The starting design was an antibody Fv directed at a BrnT family toxin from Brevundimonas.

Target: MLISYDEQKRAETLEHRGLDFADAGEVLFSDEPLLEALDDRKEYGEQRWQTMGPFRGDIVMIVWTLRDGAHRIISMRKCNDREKGKYHATVDRSG

Starting design: VH: EVQLVESGGGLVQPGGSLRLSCAASGFKRRSAEIHWVRQAPGKGLEWVASILPRVNYKSYADSVKGRFTISADTSKNTAYLQMNSLRAEDTAVYYCARMEYSSGPDPRLTEYWGQGTLVTVSS VL: DIQMTQSPSSLSASVGDRVTITCRASQSIGPALAWYQQKPGKAPKLLIYSSSVLESGVPSRFSGSRSGTDFTLTISSLQPEDFATYYCQQHYSTPRTFGQGTKVEIK

Backbone model:
Amino acid sequence: MLISYDEQKRAETLEHRGLDFADAGEVLFSDEPLLEALDDRKEYGEQRWQTMGPFRGDIVMIVWTLRDGAHRIISMRKCNDREKGKYHATVDRSG
Amino acid sequence: EVQLVESGGGLVQPGGSLRLSCAASGFKRRSAEIHWVRQAPGKGLEWVASILPRVNYKSYADSVKGRFTISADTSKNTAYLQMNSLRAEDTAVYYCARMEYSSGPDPRLTEYWGQGTLVTVSS
Amino acid sequence: DIQMTQSPSSLSASVGDRVTITCRASQSIGPALAWYQQKPGKAPKLLIYSSSVLESGVPSRFSGSRSGTDFTLTISSLQPEDFATYYCQQHYSTPRTFGQGTKVEIK
Repeated sequence: MLISYDEQKRAETLEHRGLDFADAGEVLFSDEPLLEALDDRKEYGEQRWQTMGPFRGDIVMIVWTLRDGAHRIISMRKCNDREKGKYHATVDRSG
Repeated sequence: EVQLVESGGGLVQPGGSLRLSCAASGFKRRSAEIHWVRQAPGKGLEWVASILPRVNYKSYADSVKGRFTISADTSKNTAYLQMNSLRAEDTAVYYCARMEYSSGPDPRLTEYWGQGTLVTVSS
Repeated sequence: DIQMTQSPSSLSASVGDRVTITCRASQSIGPALAWYQQKPGKAPKLLIYSSSVLESGVPSRFSGSRSGTDFTLTISSLQPEDFATYYCQQHYSTPRTFGQGTKVEIK
């Protein structure tokens, strides 16, 4: 399994945000430009990363880690307008 | 057509250093994972190190920790293995492998391997 | 480190035989096991990952299965090109340890 997640969190996120963790591979393994950074907001006991990228006409933020031989999805949300602006400005400046 | 080519192998004395390169060409996927796997003459396979260049995440086998350093130069589409303080037991053919994941909700793994480069550590 | 105990170390078989190779993990690794084929002088070739998923282009006579920490590679009808050494590898955690290998020889 190349993508993994907690099933309860997947169901909750799908219900409340309309985003399914099972679809995260469309972003994480995309050839589209991605903005990625270490997620050091907390001590998690593991390395976590934030990836911002396009998903079905929107820009999303995915928090993930490497666990159990998979890219494990921790959270997935739509970016606000400020974040989308940062993404597009960065992608345009890079070429 | 895609190609991985290892280089930098050769004969070196114990305590010496070598730098192996894994040059990738023809690959169109942005995201990849690079692994070094070695095989001593007449022996089985041993995983050595890996890098996920997109987030610069590196891992090493205990047998090489502190002596070997994996790195990647994305502008040259090349991964490296810096091998210091070499020992006789490091003698092996060193392979690089590139792991790619397809985009989509049901991603698939494709692996590509180079031909290997021989490292001989002998006094 | 997770140890992978592969058996048998070698076997002799004829074209058309059903061949079974096993690996046991020293701890739970879920389905995170790969099978590789290697011919003399060549790099390994991935056959199966995630215990049962065939890589593209791998013939359907190859299959993988799992029961707890026991993993099996099966070749349903051995072909001349299948004489090789086979390795399992866990891809659950680093170091990504290999089994010792199984040499499949012509009888």

Numbering is sequential along each chain, and binder residues are marked VH or VL. All structures and binding effects here were predicted from modelled interfaces, not measured.

VH made most of the contacts. In CDR-H1, VH R29 formed a salt bridge with target D31, which VH R30 also hydrogen-bonded. In CDR-H2, VH R54 paired with target E36, while VH L52, V55 and Y57 covered a strand-and-loop patch around target W49, W64 and L66. CDR-H3 lay against target L2, D23, E26, F29 and H71. In CDR-L3, VL Y92 held the target's D68–G69 loop.

## Variant 1

After VH R54F, G104L and P105Q with VL Y49P, predicted affinity stood far below that of the starting design. No reliable pose emerged. VH R54 had bridged to target E36 and hydrogen-bonded the target L28 backbone, neither of which a phenyl ring can do. The other swaps altered CDR-H3 beside target E26 and put proline into the framework beside target L2, so the cause could not be isolated.

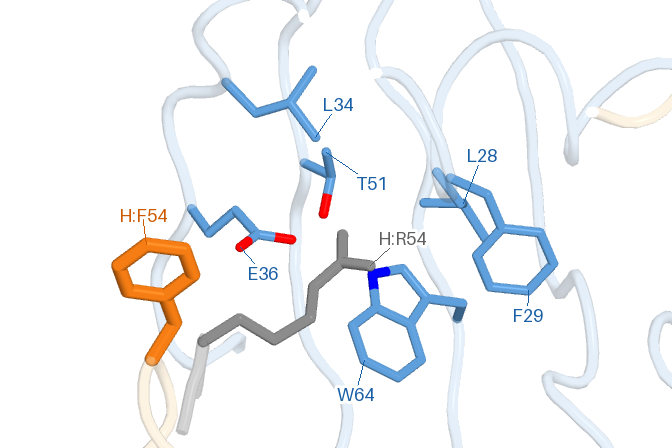
VH R54F, overlaid on the earlier pose near target L28 and E36, with the old side chain gray, the new one orange and target residues blue. Each close-up shows one of several predicted models, with close polar atoms joined by dashes; some don't hold up in repeat predictions, and the text doesn't count them.

## Variant 2

With VH R29K, Y101L, S103Y and R108F, the modelled association deteriorated sharply. The complex could not be placed with confidence. VH Y101 had spanned target L2, F29 and H71, a reach that leucine may lack. Lysine at VH 29 kept the charge but not arginine's broad hydrogen-bonding group, and two new rings may have crowded CDR-H3.

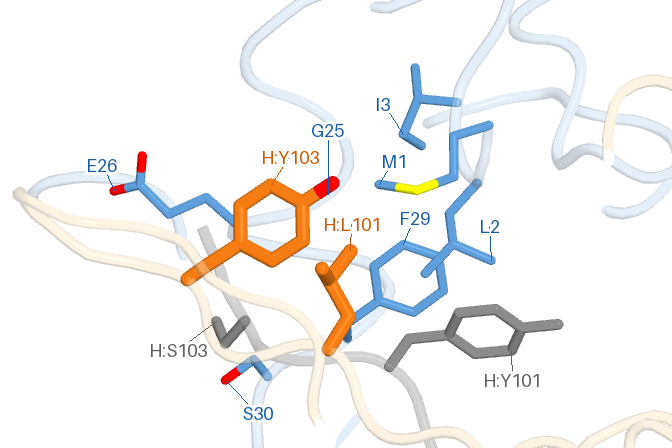
VH S103Y and Y101L near target L2, G25, E26 and F29.

## Variant 3

For VH S31N, I34V and P107Y with VL H91Q, the prediction was greatly reduced binding. VH P107 had rested on target L2 and F29. Tyrosine kept F29 and hydrogen-bonded the backbone of target A22, D23 and G25, but left L2. VH R30, Y101 and P105 also lost contacts with target D31, H71 and E26, respectively, while the other swapped positions made little or no contact. The new hydrogen bonds apparently could not pay for disturbing the existing fit.

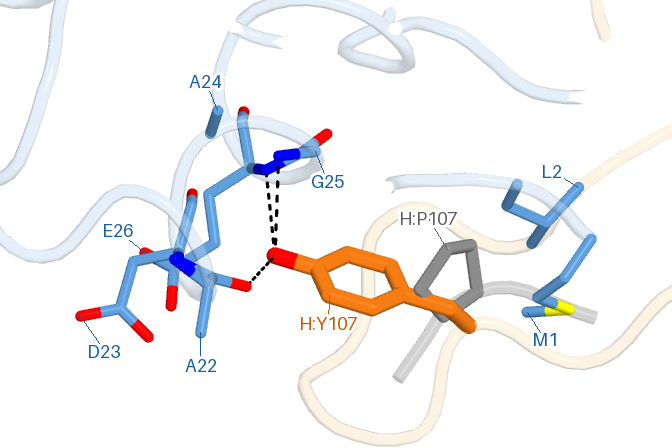
VH P107Y near target L2, A22, D23 and G25.

## Variant 4

Judged against the starting design, the VH Y57D and VL S50G variant had a looser predicted hold. The VH Y57 ring had covered target Q47, W49 and L66, whereas aspartate reached only L66. A short, charged side chain is probably a poor partner for this largely nonpolar patch. VL G50 also lost the hydrogen bond to the target M1 backbone, and VL Y92 lost its hydrogen bond to target D68.

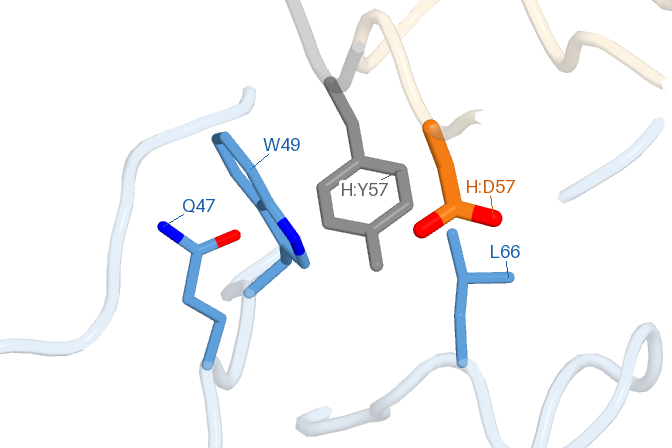
VH Y57D beside target Q47, W49 and L66.

## Variant 5

Swapping in VH P105L and P107L gave a much weaker binder in the model. No dependable pose remained. The prolines had sat against target D23 and E26, and target L2 and F29, respectively. Leucine is also nonpolar but does not restrain the backbone, so one or both prolines may have been shaping CDR-H3.

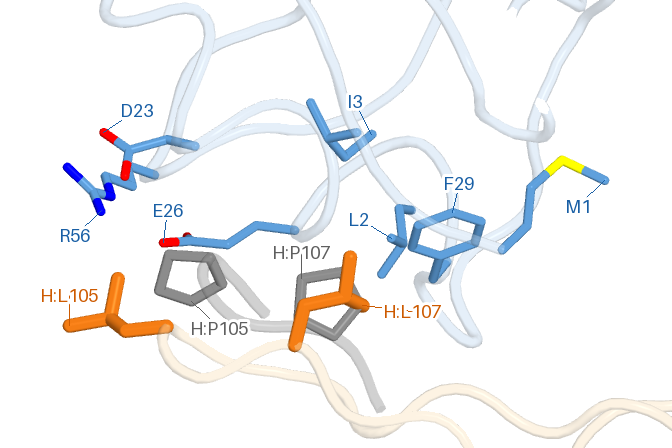
VH P107L and P105L near target L2, D23, E26 and F29.

## Variant 6

In the VH R29L and V55W variant, the computed hold was far weaker. Its placement was uncertain. Leucine could not replace VH R29's salt bridge to target D31 or its hydrogen bond to the target F29 backbone. Tryptophan may also have been too large where VH V55 had nestled against target W49 and W64.

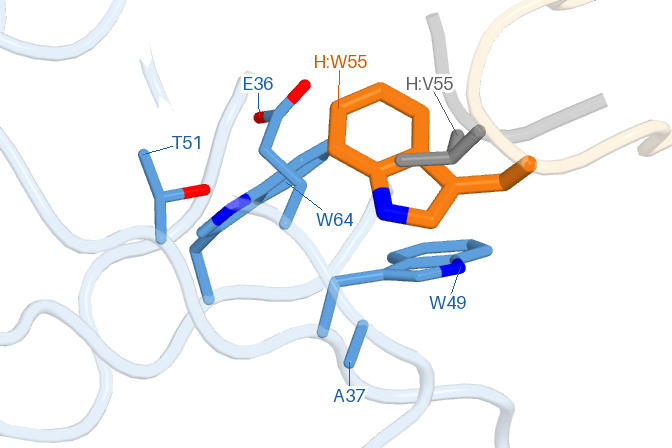
VH V55W, overlaid on the earlier pose near target E36, W49 and W64.

## Variant 7

Predicted affinity after VH R29L, S103A and G104M with VL Y49N fell far below that of the starting design. Again there was no trustworthy pose. The partner for target D31 was removed, as was the VL ring against target L2. VH S103 and G104 had only brushed the target helix at G25 and E26, though methionine may have needed more room than glycine left.

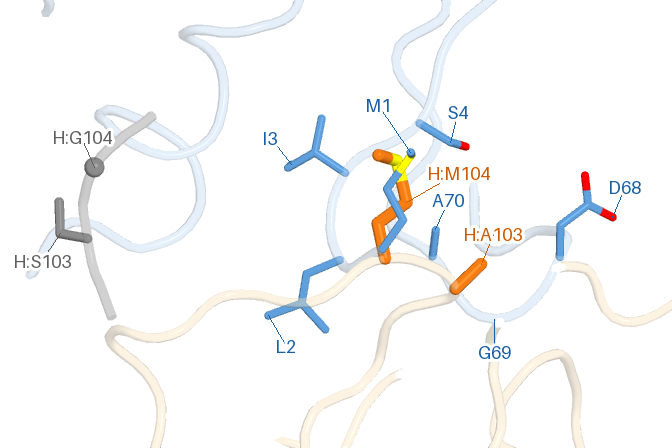
VH S103A and G104M, overlaid on the earlier pose, with target M1, L2, D68 and G69.

## Variant 8

With VH R30K and VL H91F, the modelled association improved. VH K30 reproduced arginine's packing and hydrogen bonds with target D31. VL H91 had only grazed target G69, whereas phenylalanine packed against it, plausibly because glycine leaves its backbone open to a flat ring. That was the visible gain, although neither swap was tested alone. Both were carried forward as the working design.

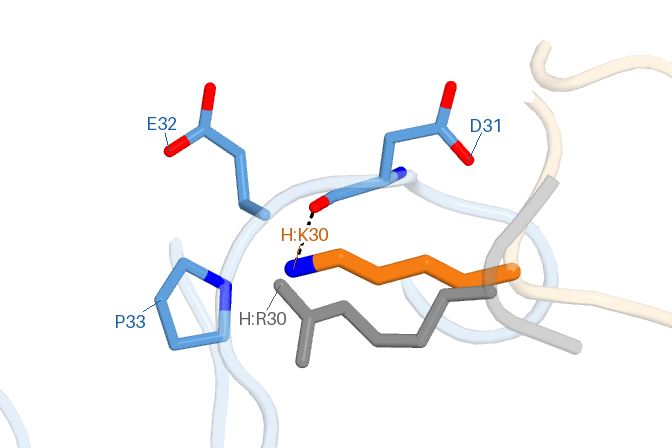
VH R30K beside target D31, E32 and P33.

## Variant 9

The predicted effect of VH S31Y and S103G was enhanced binding. In the working design, VH S31 touched target F29. Tyrosine kept that contact and added packing and a hydrogen bond with target H71, as suits a long ring with a polar tip.

VH G103 gave up serine's hydrogen bond to the target E26 backbone, and VH L52, G104 and P105 lost contacts with target W64, E26 and D23, respectively. The tyrosine may have outweighed these losses, or glycine may have eased the loop's fit. Both swaps joined the working design.

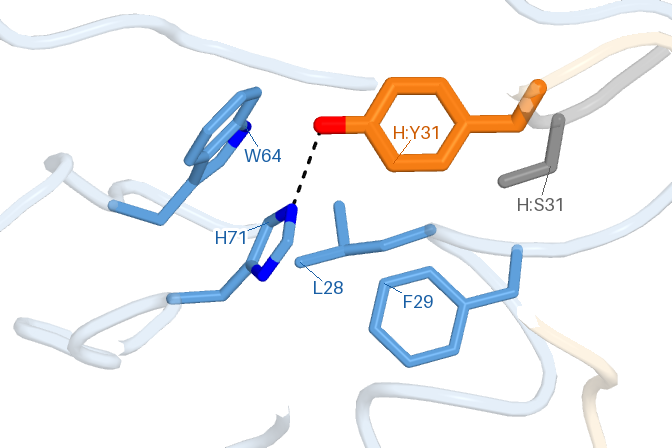
VH S31Y among target L28, F29, W64 and H71.

## Variant 10

Against the working design, VH K30R with VL Y49R, S50E and Y92A gave a predicted hold neither clearly firmer nor looser. Arginine at VH 30 made the same contacts as lysine. VL A92 lost tyrosine's side-chain contacts with target D68 but kept the backbone hydrogen bond to target G69. VL R49 lost a marginal contact with target L2, and VH R29 its hydrogen bond to target F29.

In possible compensation, VL E50 hydrogen-bonded the target M1 backbone, VH G103 bonded to the target F29 backbone, and VH L109 packed against target L2. The swaps were not kept.

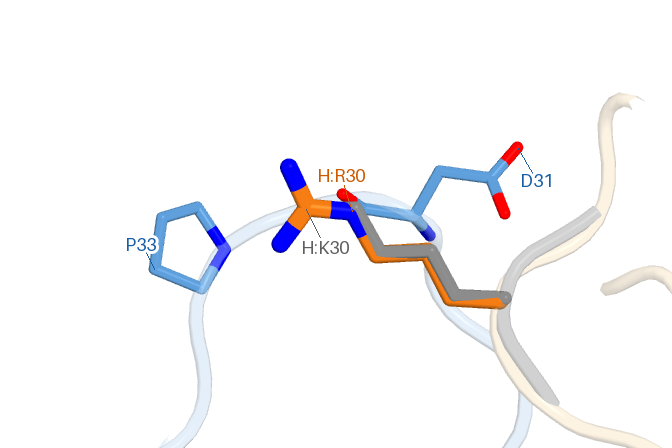
VH K30R beside target D31 and P33.

## Variant 11

Swapping in VH V55I and T110S left predicted binding about where it was. Isoleucine met target E36, W49 and W64 just as valine had, suggesting room for one extra carbon but little reward for it. VH 110 stayed out of steady contact, and VH Y57 slipped off target Q47. The working design was unchanged.

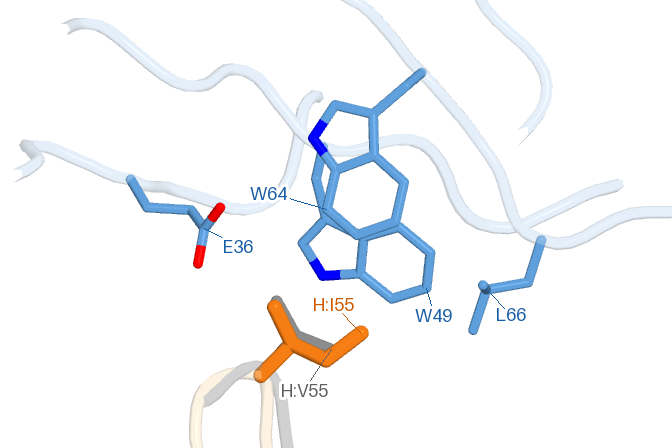
VH V55I beside target E36, W49 and W64.

## Variant 12

In the VH G103R and G104I variant, the expected hold was much weaker. The model offered no convincing pose. Both glycines had skimmed target G25 and E26, so bulky replacements may have collided with the helix or prevented the loop from turning. Light contact need not mean spare room.

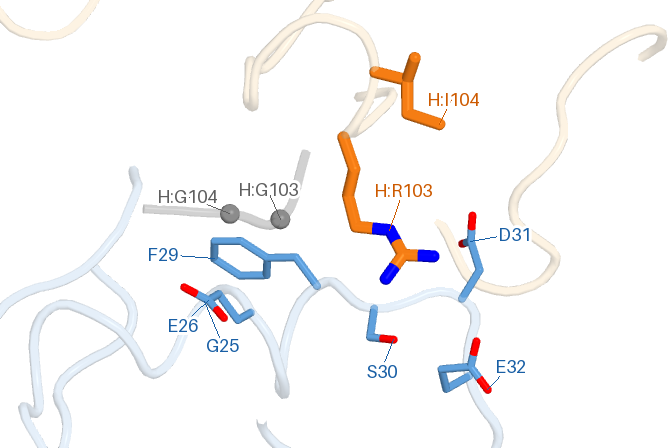
VH G103R and G104I, overlaid on the earlier pose near target G25, E26 and F29.

## Variant 13

After VH R29F and G103P, computed affinity stood far below that of the working design. No pose was well supported. Phenylalanine removed the charge facing target D31, while proline restricted a flexible position beside target G25, E26 and F29. Either could have been responsible.

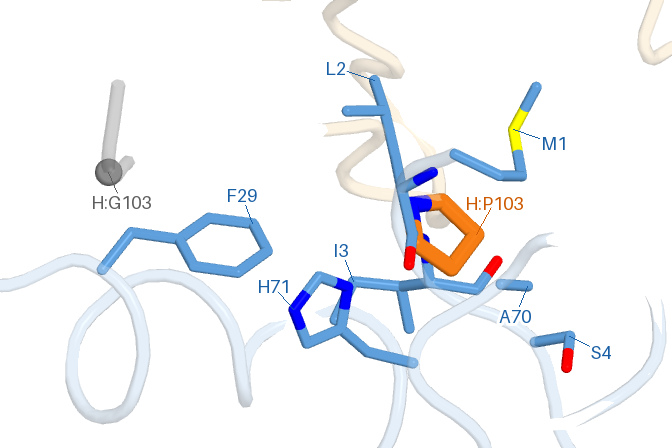
VH G103P, overlaid on the earlier pose, with target L2, F29 and H71.

## Variant 14

With VH I34V, P53V and L109I and VL A32V, the association was predicted to improve. VH I109 packed against target L2, which leucine had only grazed, perhaps because its different branching fitted better. VL V32 lightly touched target G69 as well as D68. VH 34 and 53 made no steady contact before or after, so the contacts cannot explain any contribution from them. All four swaps were kept.

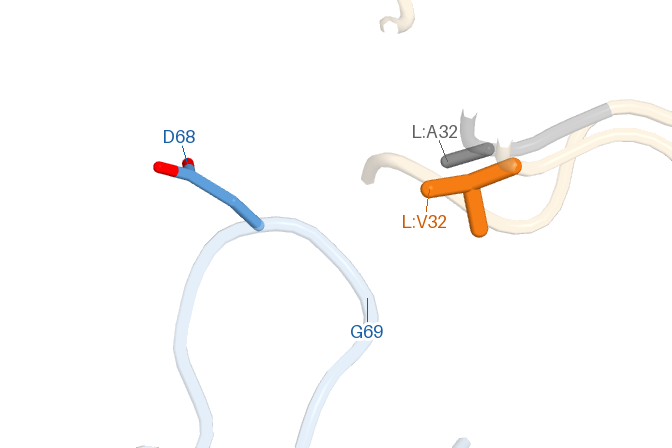
VL A32V beside target D68 and G69.

## Variant 15

For VH R29Y, L52M and R54L with VL R96A, the prediction was a large loss of binding. The pose could not be established. The salt bridges to target D31 and E36 were both removed, which seems the likeliest cause. However, VH L52 had packed against target L66, and VL R96, though not in steady contact, might have supported the loops.

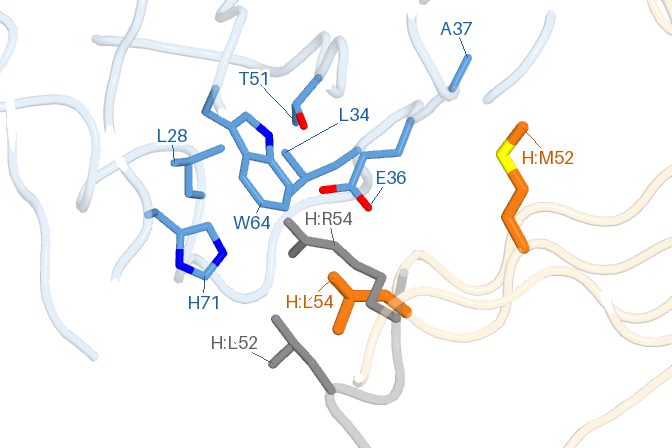
VH R54L and L52M, overlaid on the earlier pose near target L28, E36 and W64.

## The design and its target

Variant 14 was the best overall, with a confidently modelled interface and predicted binding far better than at the start. It carried VH R30K, S31Y, I34V, P53V, S103G and L109I, with VL A32V and H91F.

Final design: VH: EVQLVESGGGLVQPGGSLRLSCAASGFKRKYAEVHWVRQAPGKGLEWVASILVRVNYKSYADSVKGRFTISADTSKNTAYLQMNSLRAEDTAVYYCARMEYSGGPDPRITEYWGQGTLVTVSS VL: DIQMTQSPSSLSASVGDRVTITCRASQSIGPVLAWYQQKPGKAPKLLIYSSSVLESGVPSRFSGSRSGTDFTLTISSLQPEDFATYYCQQFYSTPRTFGQGTKVEIK

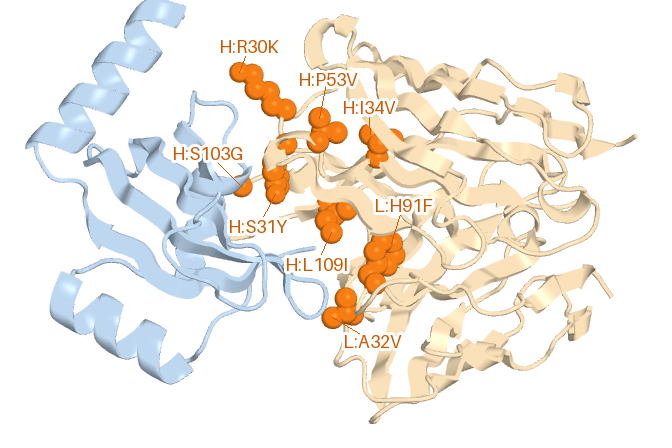
The whole final complex, with the target pale blue, the binder pale orange and side chains that differ from the start as orange spheres.

The predictions favored arginines at VH 29 and 54, facing target D31 and E36. Every variant replacing either fared far worse, though always with other swaps present. VH 30 accepted lysine or arginine.

Around target L2, F29 and H71, they favored tyrosines at VH 31 and 101, proline at VH 107 and isoleucine at VH 109. The target's W49, W64 and L66 patch suited leucine at VH 52, valine or isoleucine at VH 55, and tyrosine at VH 57. At the target's D68–G69 loop, phenylalanine at VL 91 accompanied a gain, while the VL Y92 side chain could be lost in one combination without clear cost.

The modelled results argued against removing the salt bridges, adding bulk at VH 103 or 104, replacing the CDR-H3 prolines, and putting tryptophan at VH 55 or aspartate at VH 57.